The binder covers a patch on the ribonuclease VapC from Halobacteria made up of a helix bearing both charged and nonpolar side chains, the loop that follows it, nearby strand residues and the C-terminal tail of the chain shown.

The target sequence is: MFVDTNALFAYFYRGSSQHDEARVAIEAIGDGELPYNPLVTNQYVLDEVVTLLLSRADCRAAHEALETILNEPTFRVLDVSPGLVEHAIEQFRRYDDQAISLTDHVIAVQADERGIDHLFTYDGDFRTFGITVVPHSA

The starting binder, a nanobody of 117 residues, is: QVQLVESGGGLVQAGDSLRLSCAASGRTLDIYRMGWFRQAPGKERERVASIDVVFGNTDYADSVKGRFTISRDNAKRTLYLQMNTLKPEDTAVYYCAAKDLKKNYYWGQGTQVTVSS

Structure prediction before any mutation:
């Protein structure tokens, strides 16, 4: 299952309104009690999460999140290749009437290329790409 | 501390329907799975149905597939078991259960379901 910036930020930031839900989900996945191990993300998401934690929390929280995402077997961080960025830019051009970030296009294209059909996020905008959004799939 | 209280059990005829309810209270933040179990006299407790409380994935015992439906209320504090096409072999005490991240189980007191032919 792919995981985006929004869900990872909820996991690492205790002040998030979704923190407790994200913690239960990610810990149960890491323990093998729920499906979708490992949680897949990419270098763009990693950059965004760490940057957001520096801004919204503190330096210690950001460094702890970086080390957790890079070293815990629960997470897998994929490379963002130039070819992937090119495909995401092509998709961004086709969705010219949507307020969807280039990073979100990268996630959607990469998930499709890897055959990953589920995305862990609290952002419903990803339904535009035909990916199954969890925990709120409806 | 999680507290679970079942209701909706009773005596019914074969072919009838019942809906069981389970009200959850207390500290529910660490609960990731809930379910229904049953125990007939002289038998071991068996799992009937489960639901993960994060993604909504369900699982059913083969003996109840297509007849029973597990669900949760939008408030996420009440678990339901809709039991259709009841058979005498469904007669048991039905227990609500919850599982936390430390793998502790919390159990209700149970509700009796009796299906007469």
């Amino acid at each position: 299952m792919f995981v985006d910036t929004n869900a990872l930020f909820a996991y690492f930031y205790r002040g998030s309104s979704q923190h407790d839900e994200a913690r239960v989900a990610i810990e149960a996945i890491g323990d093998g009690e729920l499906p979708y191990n490992p949680l897949v993300t990419n270098q763009y998401v990693l950059d965004e999460v760490v940057t957001l934690l520096l801004s919204r929390a503190d330096c210690r929280a950001a460094h702890e999140a970086l080390e957790t995402i890079l070293n815990e077997p629960t997470f897998r961080v994929l490379d963002v290749s130039p070819g992937l960025v090119e495909h995401a830019i092509e998709q961004f051009r086709r969705y010219d009437d949507q307020a969807i970030s280039l990073t979100d296009h990268v996630i959607a294209v990469q998930a499709d290329e890897r055959g990953i059909d589920h995305l862990f996020t609290y952002d419903g905008d990803f339904r535009t790409f035909g990916i199954t959004v969890v925990p709120h799939s409806a | 501390q999680v507290q679970l209280v079942e209701s909706g059990g009773g005596l019914v005829q074969a072919g009838d329907s019942l809906r069981l309810s389970c009200a959850a209270s207390g500290r529910t933040l660490d609960i990731y799975r809930m379910g229904w179990f049953r125990q007939a006299p002289g038998k071991e407790r068996e799992r009937v149905a489960s639901i993960d409380v994060v993604f909504g994935n369900t699982d059913y015992a083969d003996s109840v597939k297509g007849r029973f439906t597990i669900s949760r209320d939008n408030a996420k504090r009440t678990l339901y078991l809709q039991m259709n096409t009841l058979k005498p072999e469904d007669t048991a005490v039905y227990y609500c259960a919850a599982k936390d991240l430390k793998k502790n189980y919390y159990w209700g007191q149970g509700t009796q379901v009796t299906v007469s032919s």

Residues are numbered sequentially along each chain, not by an antibody scheme. Structures and binding changes alike come from computer prediction, not from laboratory measurement. Each candidate is made from, and compared with, the current lead, meaning the best design so far.

What happens when F55->Y adds a hydroxyl to a ring in the binder's CDR2?

Predicted affinity falls. F55 nestles among the target's M1, I29, L34, Y36 and V134, whereas the tyrosine candidate cannot be placed reliably. Burying a polar group in such nonpolar surroundings may be costly.

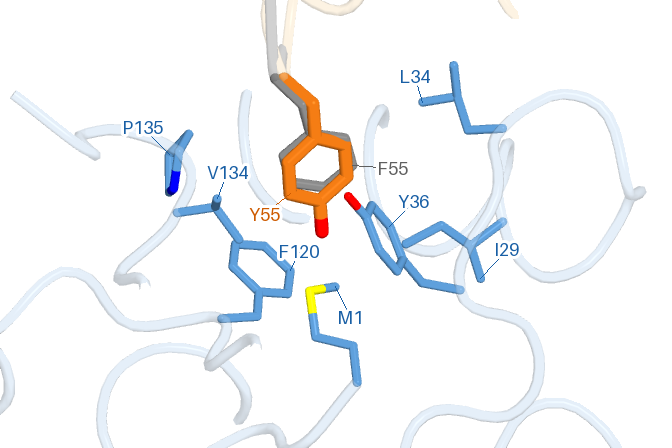
F55->Y is overlaid on the earlier design's pose, with the old side chain gray, the new one orange and target residues, including I29, Y36 and V134, blue. The close-ups each come from a single predicted structure, whose polar contacts are dashed; the text goes by what most predictions agree on, which may be fewer bonds.

How does a flexible, nonpolar side chain fare there, with F55->M?

This candidate is expected to be a weaker binder. Its position on the target is also uncertain, so no new contacts can be read. Hydrophobicity alone seems insufficient, and the flat ring's shape probably matters.

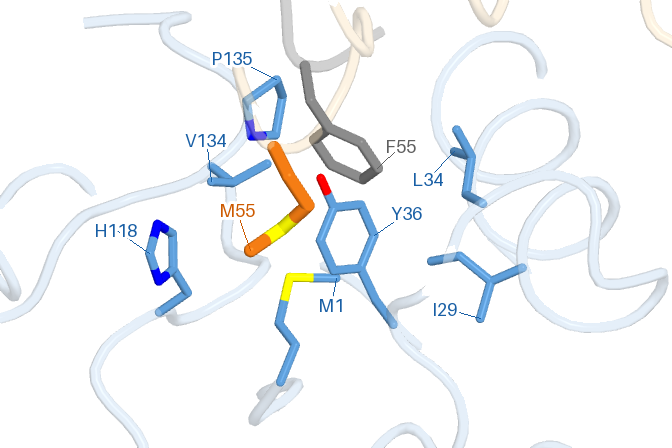
F55->M is shown among target residues M1, I29, Y36 and V134.

What comes of pairing L29->D in CDR1 with D52->A in CDR2?

The pair is predicted to be neutral and is not kept. Binder D29 touches target D20 as leucine did, but brings like charges together, while A52 largely lets go of target L34. Neighboring contacts shift both ways, with binder F55 trading target L34 for F120. The substitutions may offset each other, or both may matter little.

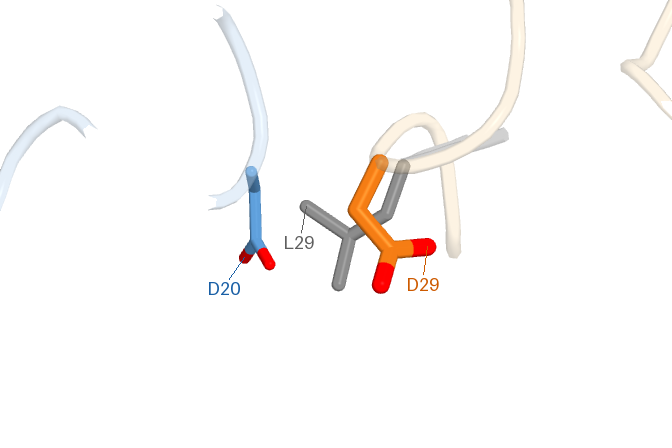
L29->D is shown beside target D20.

What does D52->I do on its own?

Predicted affinity rises, and this becomes the current lead. Both side chains rest against target L34, but isoleucine offers that leucine a nonpolar partner instead of a charge, a likely reason for the gain. Binder V54 also reaches target E21 and V24, and binder F55 reaches target F120, although binder R33 loses its hydrogen bond to the backbone of target E33.

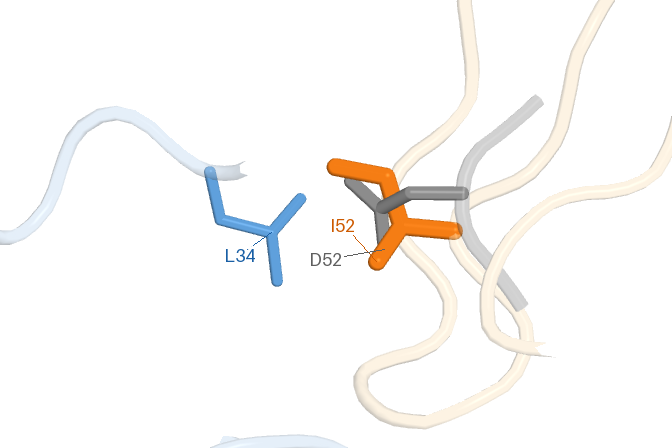
D52->I is shown next to target L34.

How does N57->E, further along CDR2, affect the design?

It is predicted to be beneficial and is carried forward. N57 hydrogen-bonds to target Y36 and H136. E57 keeps only the H136 bond but lies against both V134 and H136 of the target, so its extra length may improve the fit along the tail.

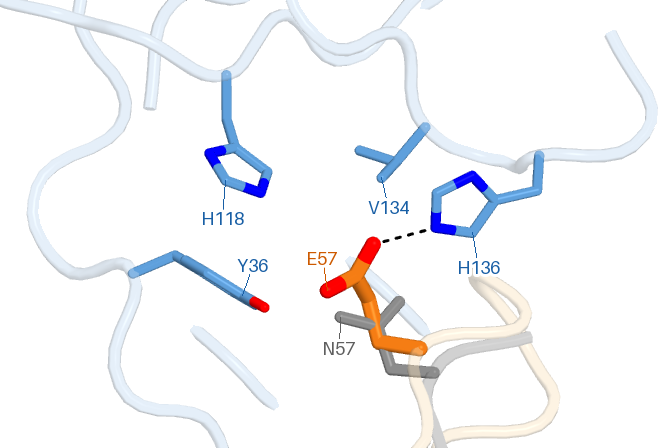
N57->E is shown with target Y36, H118, V134 and H136.

What follows from enlarging the CDR2 ring with F55->W?

Predicted affinity falls sharply. Tryptophan occupies the same pocket and adds target L34 and P135, but loses contact with target F120 and a backbone-to-backbone hydrogen bond with target H136. Binder E57 also leaves target V134. The bulkier ring plausibly pushes the loop out of register with the tail.

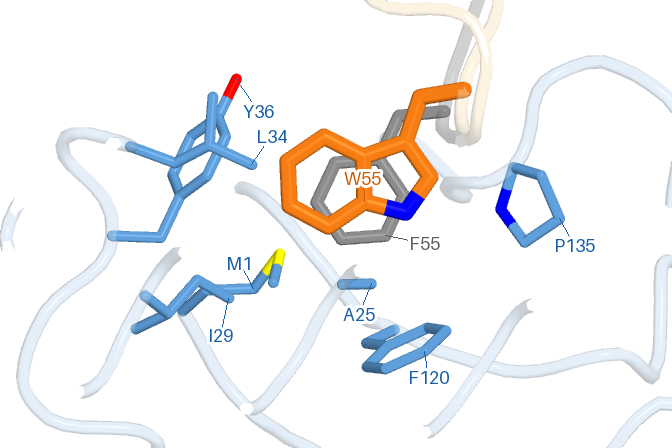
F55->W is shown among target residues including I29, L34, F120 and P135.

What is the effect of G56->N in CDR2 together with Y105->E in CDR3?

The candidate is expected to be a stronger binder, and both substitutions enter the current lead. Glycine only grazes target H136, while N56 rests on it and hydrogen-bonds to its backbone. Binder E57 moves its hydrogen bond from target H136 to Y36 and gives up target V134. Binder position 105 has no lasting contact before or after, so N56 is the likelier contributor, though neither substitution is tested alone.

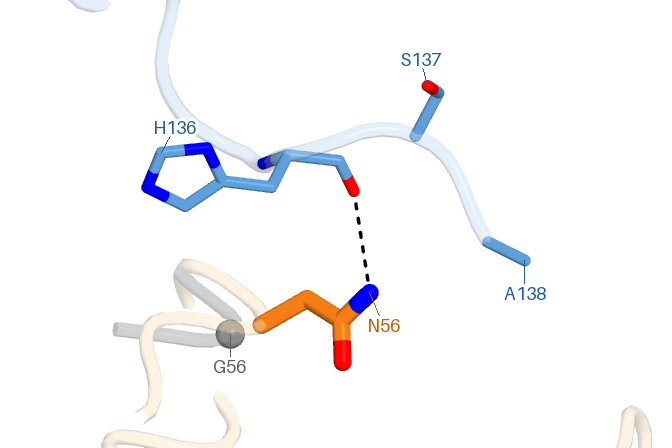
G56->N is shown beside target H136, S137 and A138.

What about exchanging one positive residue for another in CDR1, with R33->K?

Predicted affinity holds about level, and R33 stays. In the current lead the arginine merely brushes target E33 and L34, and lysine makes no persistent contact, so there is apparently little to lose.

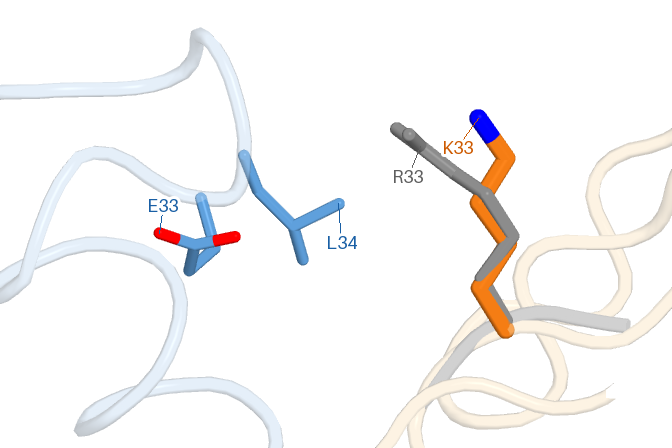
The binder's R33->K is shown near target E33 and L34.

How does the design respond when K102->S removes a charge from CDR3?

The substitution is predicted to be neutral and is not adopted. Neither lysine nor serine engages the target steadily, a reminder that a CDR residue need not be part of the interface.

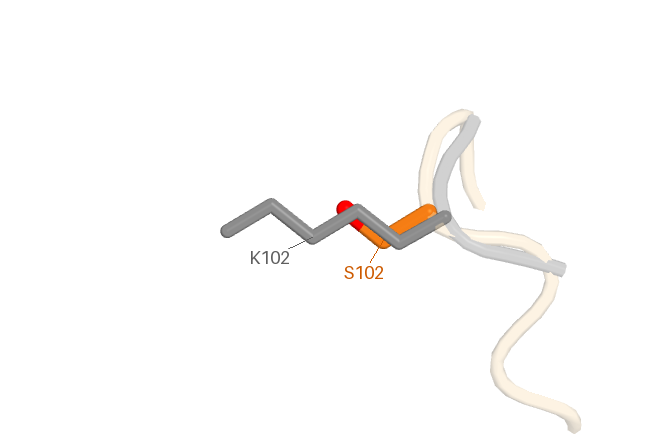
K102->S is shown with no target residue close enough to draw.

What happens when CDR3 takes both K99->R and L101->D?

This candidate is expected to be a much weaker binder. R99 preserves the salt bridge to target E33. L101 lies across target V24, E27 and A28, and of these contacts D101 keeps only V24, gaining a salt bridge to target R23 but sitting near the negative E27. Lost nonpolar contact and charge repulsion may outweigh the new bridge, although a cost from R99 cannot be excluded.

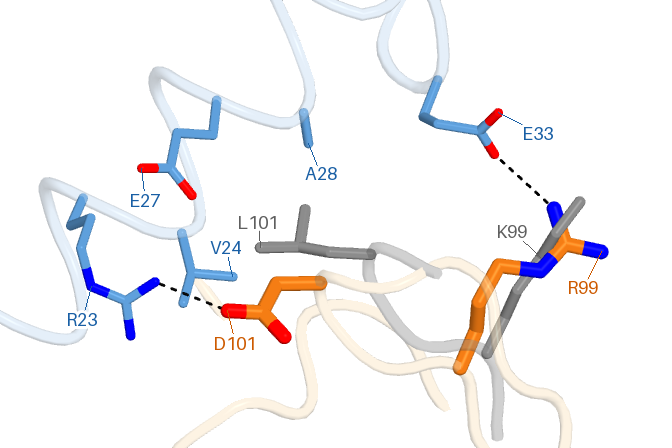
L101->D and K99->R are shown with target R23, V24, E27, A28 and E33.

How does a small, branched residue do in CDR2, with F55->T?

It is predicted to be strongly deleterious. By now F55 touches target M1, A25, I29, Y36, F120, V134 and P135, while the threonine candidate yields no dependable binding arrangement. Threonine is probably too short and too polar to fill this pocket.

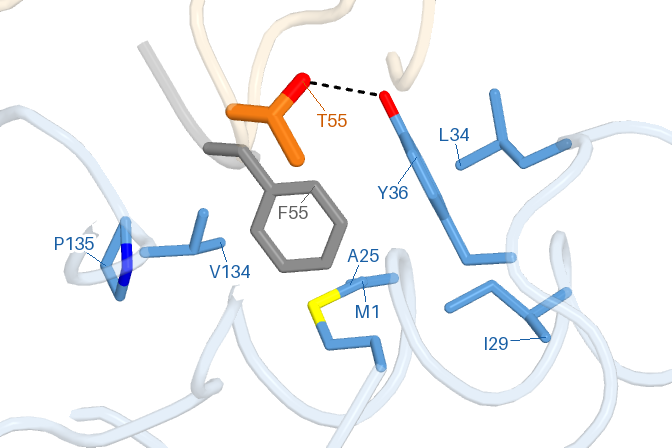
F55->T is shown among target residues including M1, A25, I29 and Y36.

What does lengthening the adjacent side chain with V54->L do?

Predicted affinity falls steeply. Valine fits against E21, V24 and A25 on the target helix, and leucine loses V24. Binder F55 also parts from target P135, and both F55 and N56 lose their hydrogen bonds to the backbone of target H136. A slightly larger, differently branched side chain appears enough to displace its neighbors.

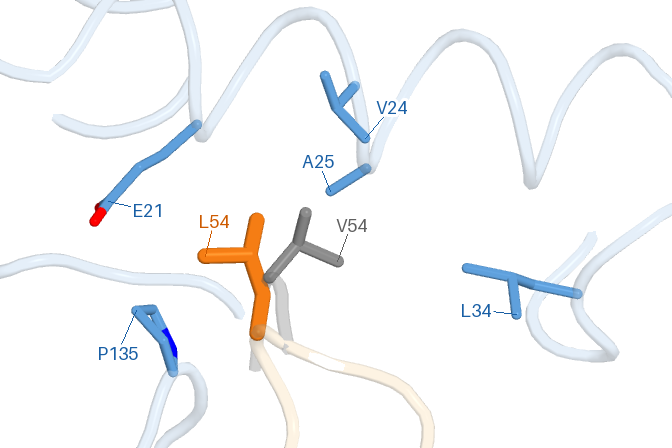
V54->L is shown with target E21, V24, A25 and P135.

What results from combining F55->Y in CDR2 with K99->E in CDR3?

The combination is expected to be a far weaker binder. It has no trustworthy placement, so its contacts are unknown. Tyrosine alone already lowers predicted affinity in the starting design, and E99 would replace a salt bridge to target E33 with like charges. Both may contribute, in unknown shares.

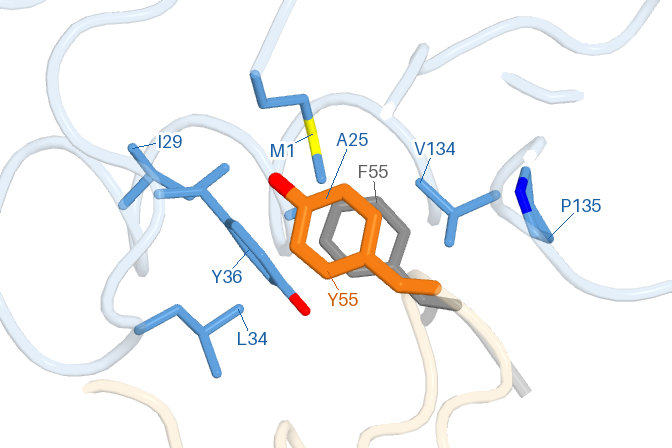
F55->Y is overlaid on the earlier design's pose, near target I29, Y36 and V134.

How does an aromatic residue fare in CDR2 with V54->Y?

It is predicted to be highly deleterious. Tyrosine retains target E21 and V24 but loses A25, while binder E57 gains contact with target Y36. These modest shifts do not fully explain so large an effect, but together with the leucine result they suggest little room beyond valine.

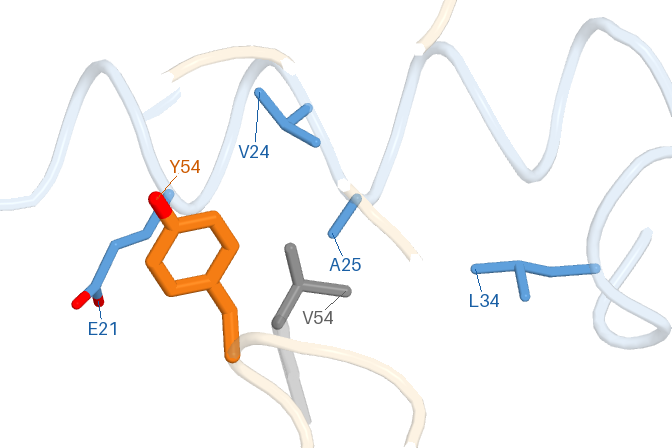
V54->Y is shown against target E21, V24, A25 and L34.

What comes of L29->F in CDR1 alongside N56->S in CDR2?

Predicted affinity falls, and the current lead stands. Binder position 29 only skims the target helix with either residue. Serine hardly reaches target H136, giving up asparagine's close contact and its hydrogen bond to that backbone. This loss is the more plausible cause, though the pairing leaves it unproven.

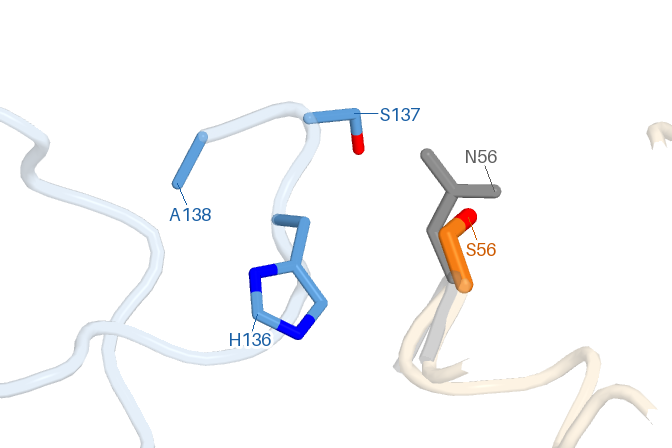
N56->S is shown beside target H136, S137 and A138.

The best design overall carries D52->I, G56->N, N57->E and Y105->E. It is expected to be a much stronger binder than the start, and its interface is predicted with moderate confidence.

Its sequence is: QVQLVESGGGLVQAGDSLRLSCAASGRTLDIYRMGWFRQAPGKERERVASIIVVFNETDYADSVKGRFTISRDNAKRTLYLQMNTLKPEDTAVYYCAAKDLKKNEYWGQGTQVTVSS

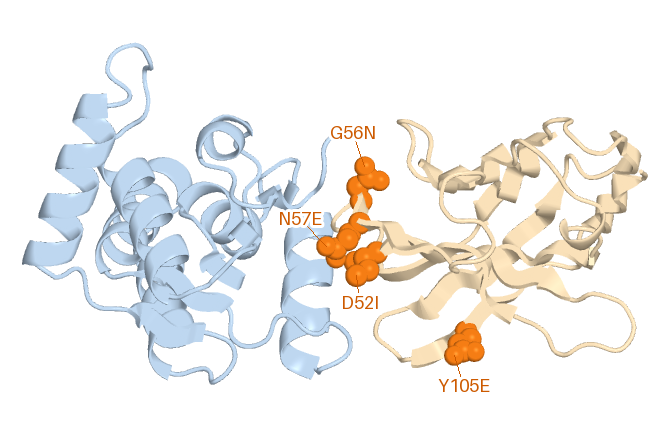
The whole final complex is shown with the target pale blue, the binder pale orange and the side chains that differ from the start as orange spheres.

Against this target, the predictions favor a closely fitted CDR2: phenylalanine at binder position 55 for the nonpolar pocket, compact valine at 54 against the helix, and nonpolar isoleucine at 52 beside target L34. At binder positions 56 and 57 they favor polar side chains long enough to hydrogen-bond to the target's H136 backbone and Y36, as asparagine and glutamate do.

Around that core, the favored design keeps binder Y32 and L101 against the helix and the following loop. Its charges complement the target's, with binder D30 meeting R23, framework K76 meeting E21, and binder K99 and K103 meeting E33, though none of these surrounding contacts is tested alone. Binder positions 33 and 102 tolerate the substitutions tried. The predictions argue against replacing F55 or enlarging V54 and, less certainly because the substitutions come in pairs, against shortening N56 or placing acidic residues at binder positions 99 and 101, near the target's E33 and E27.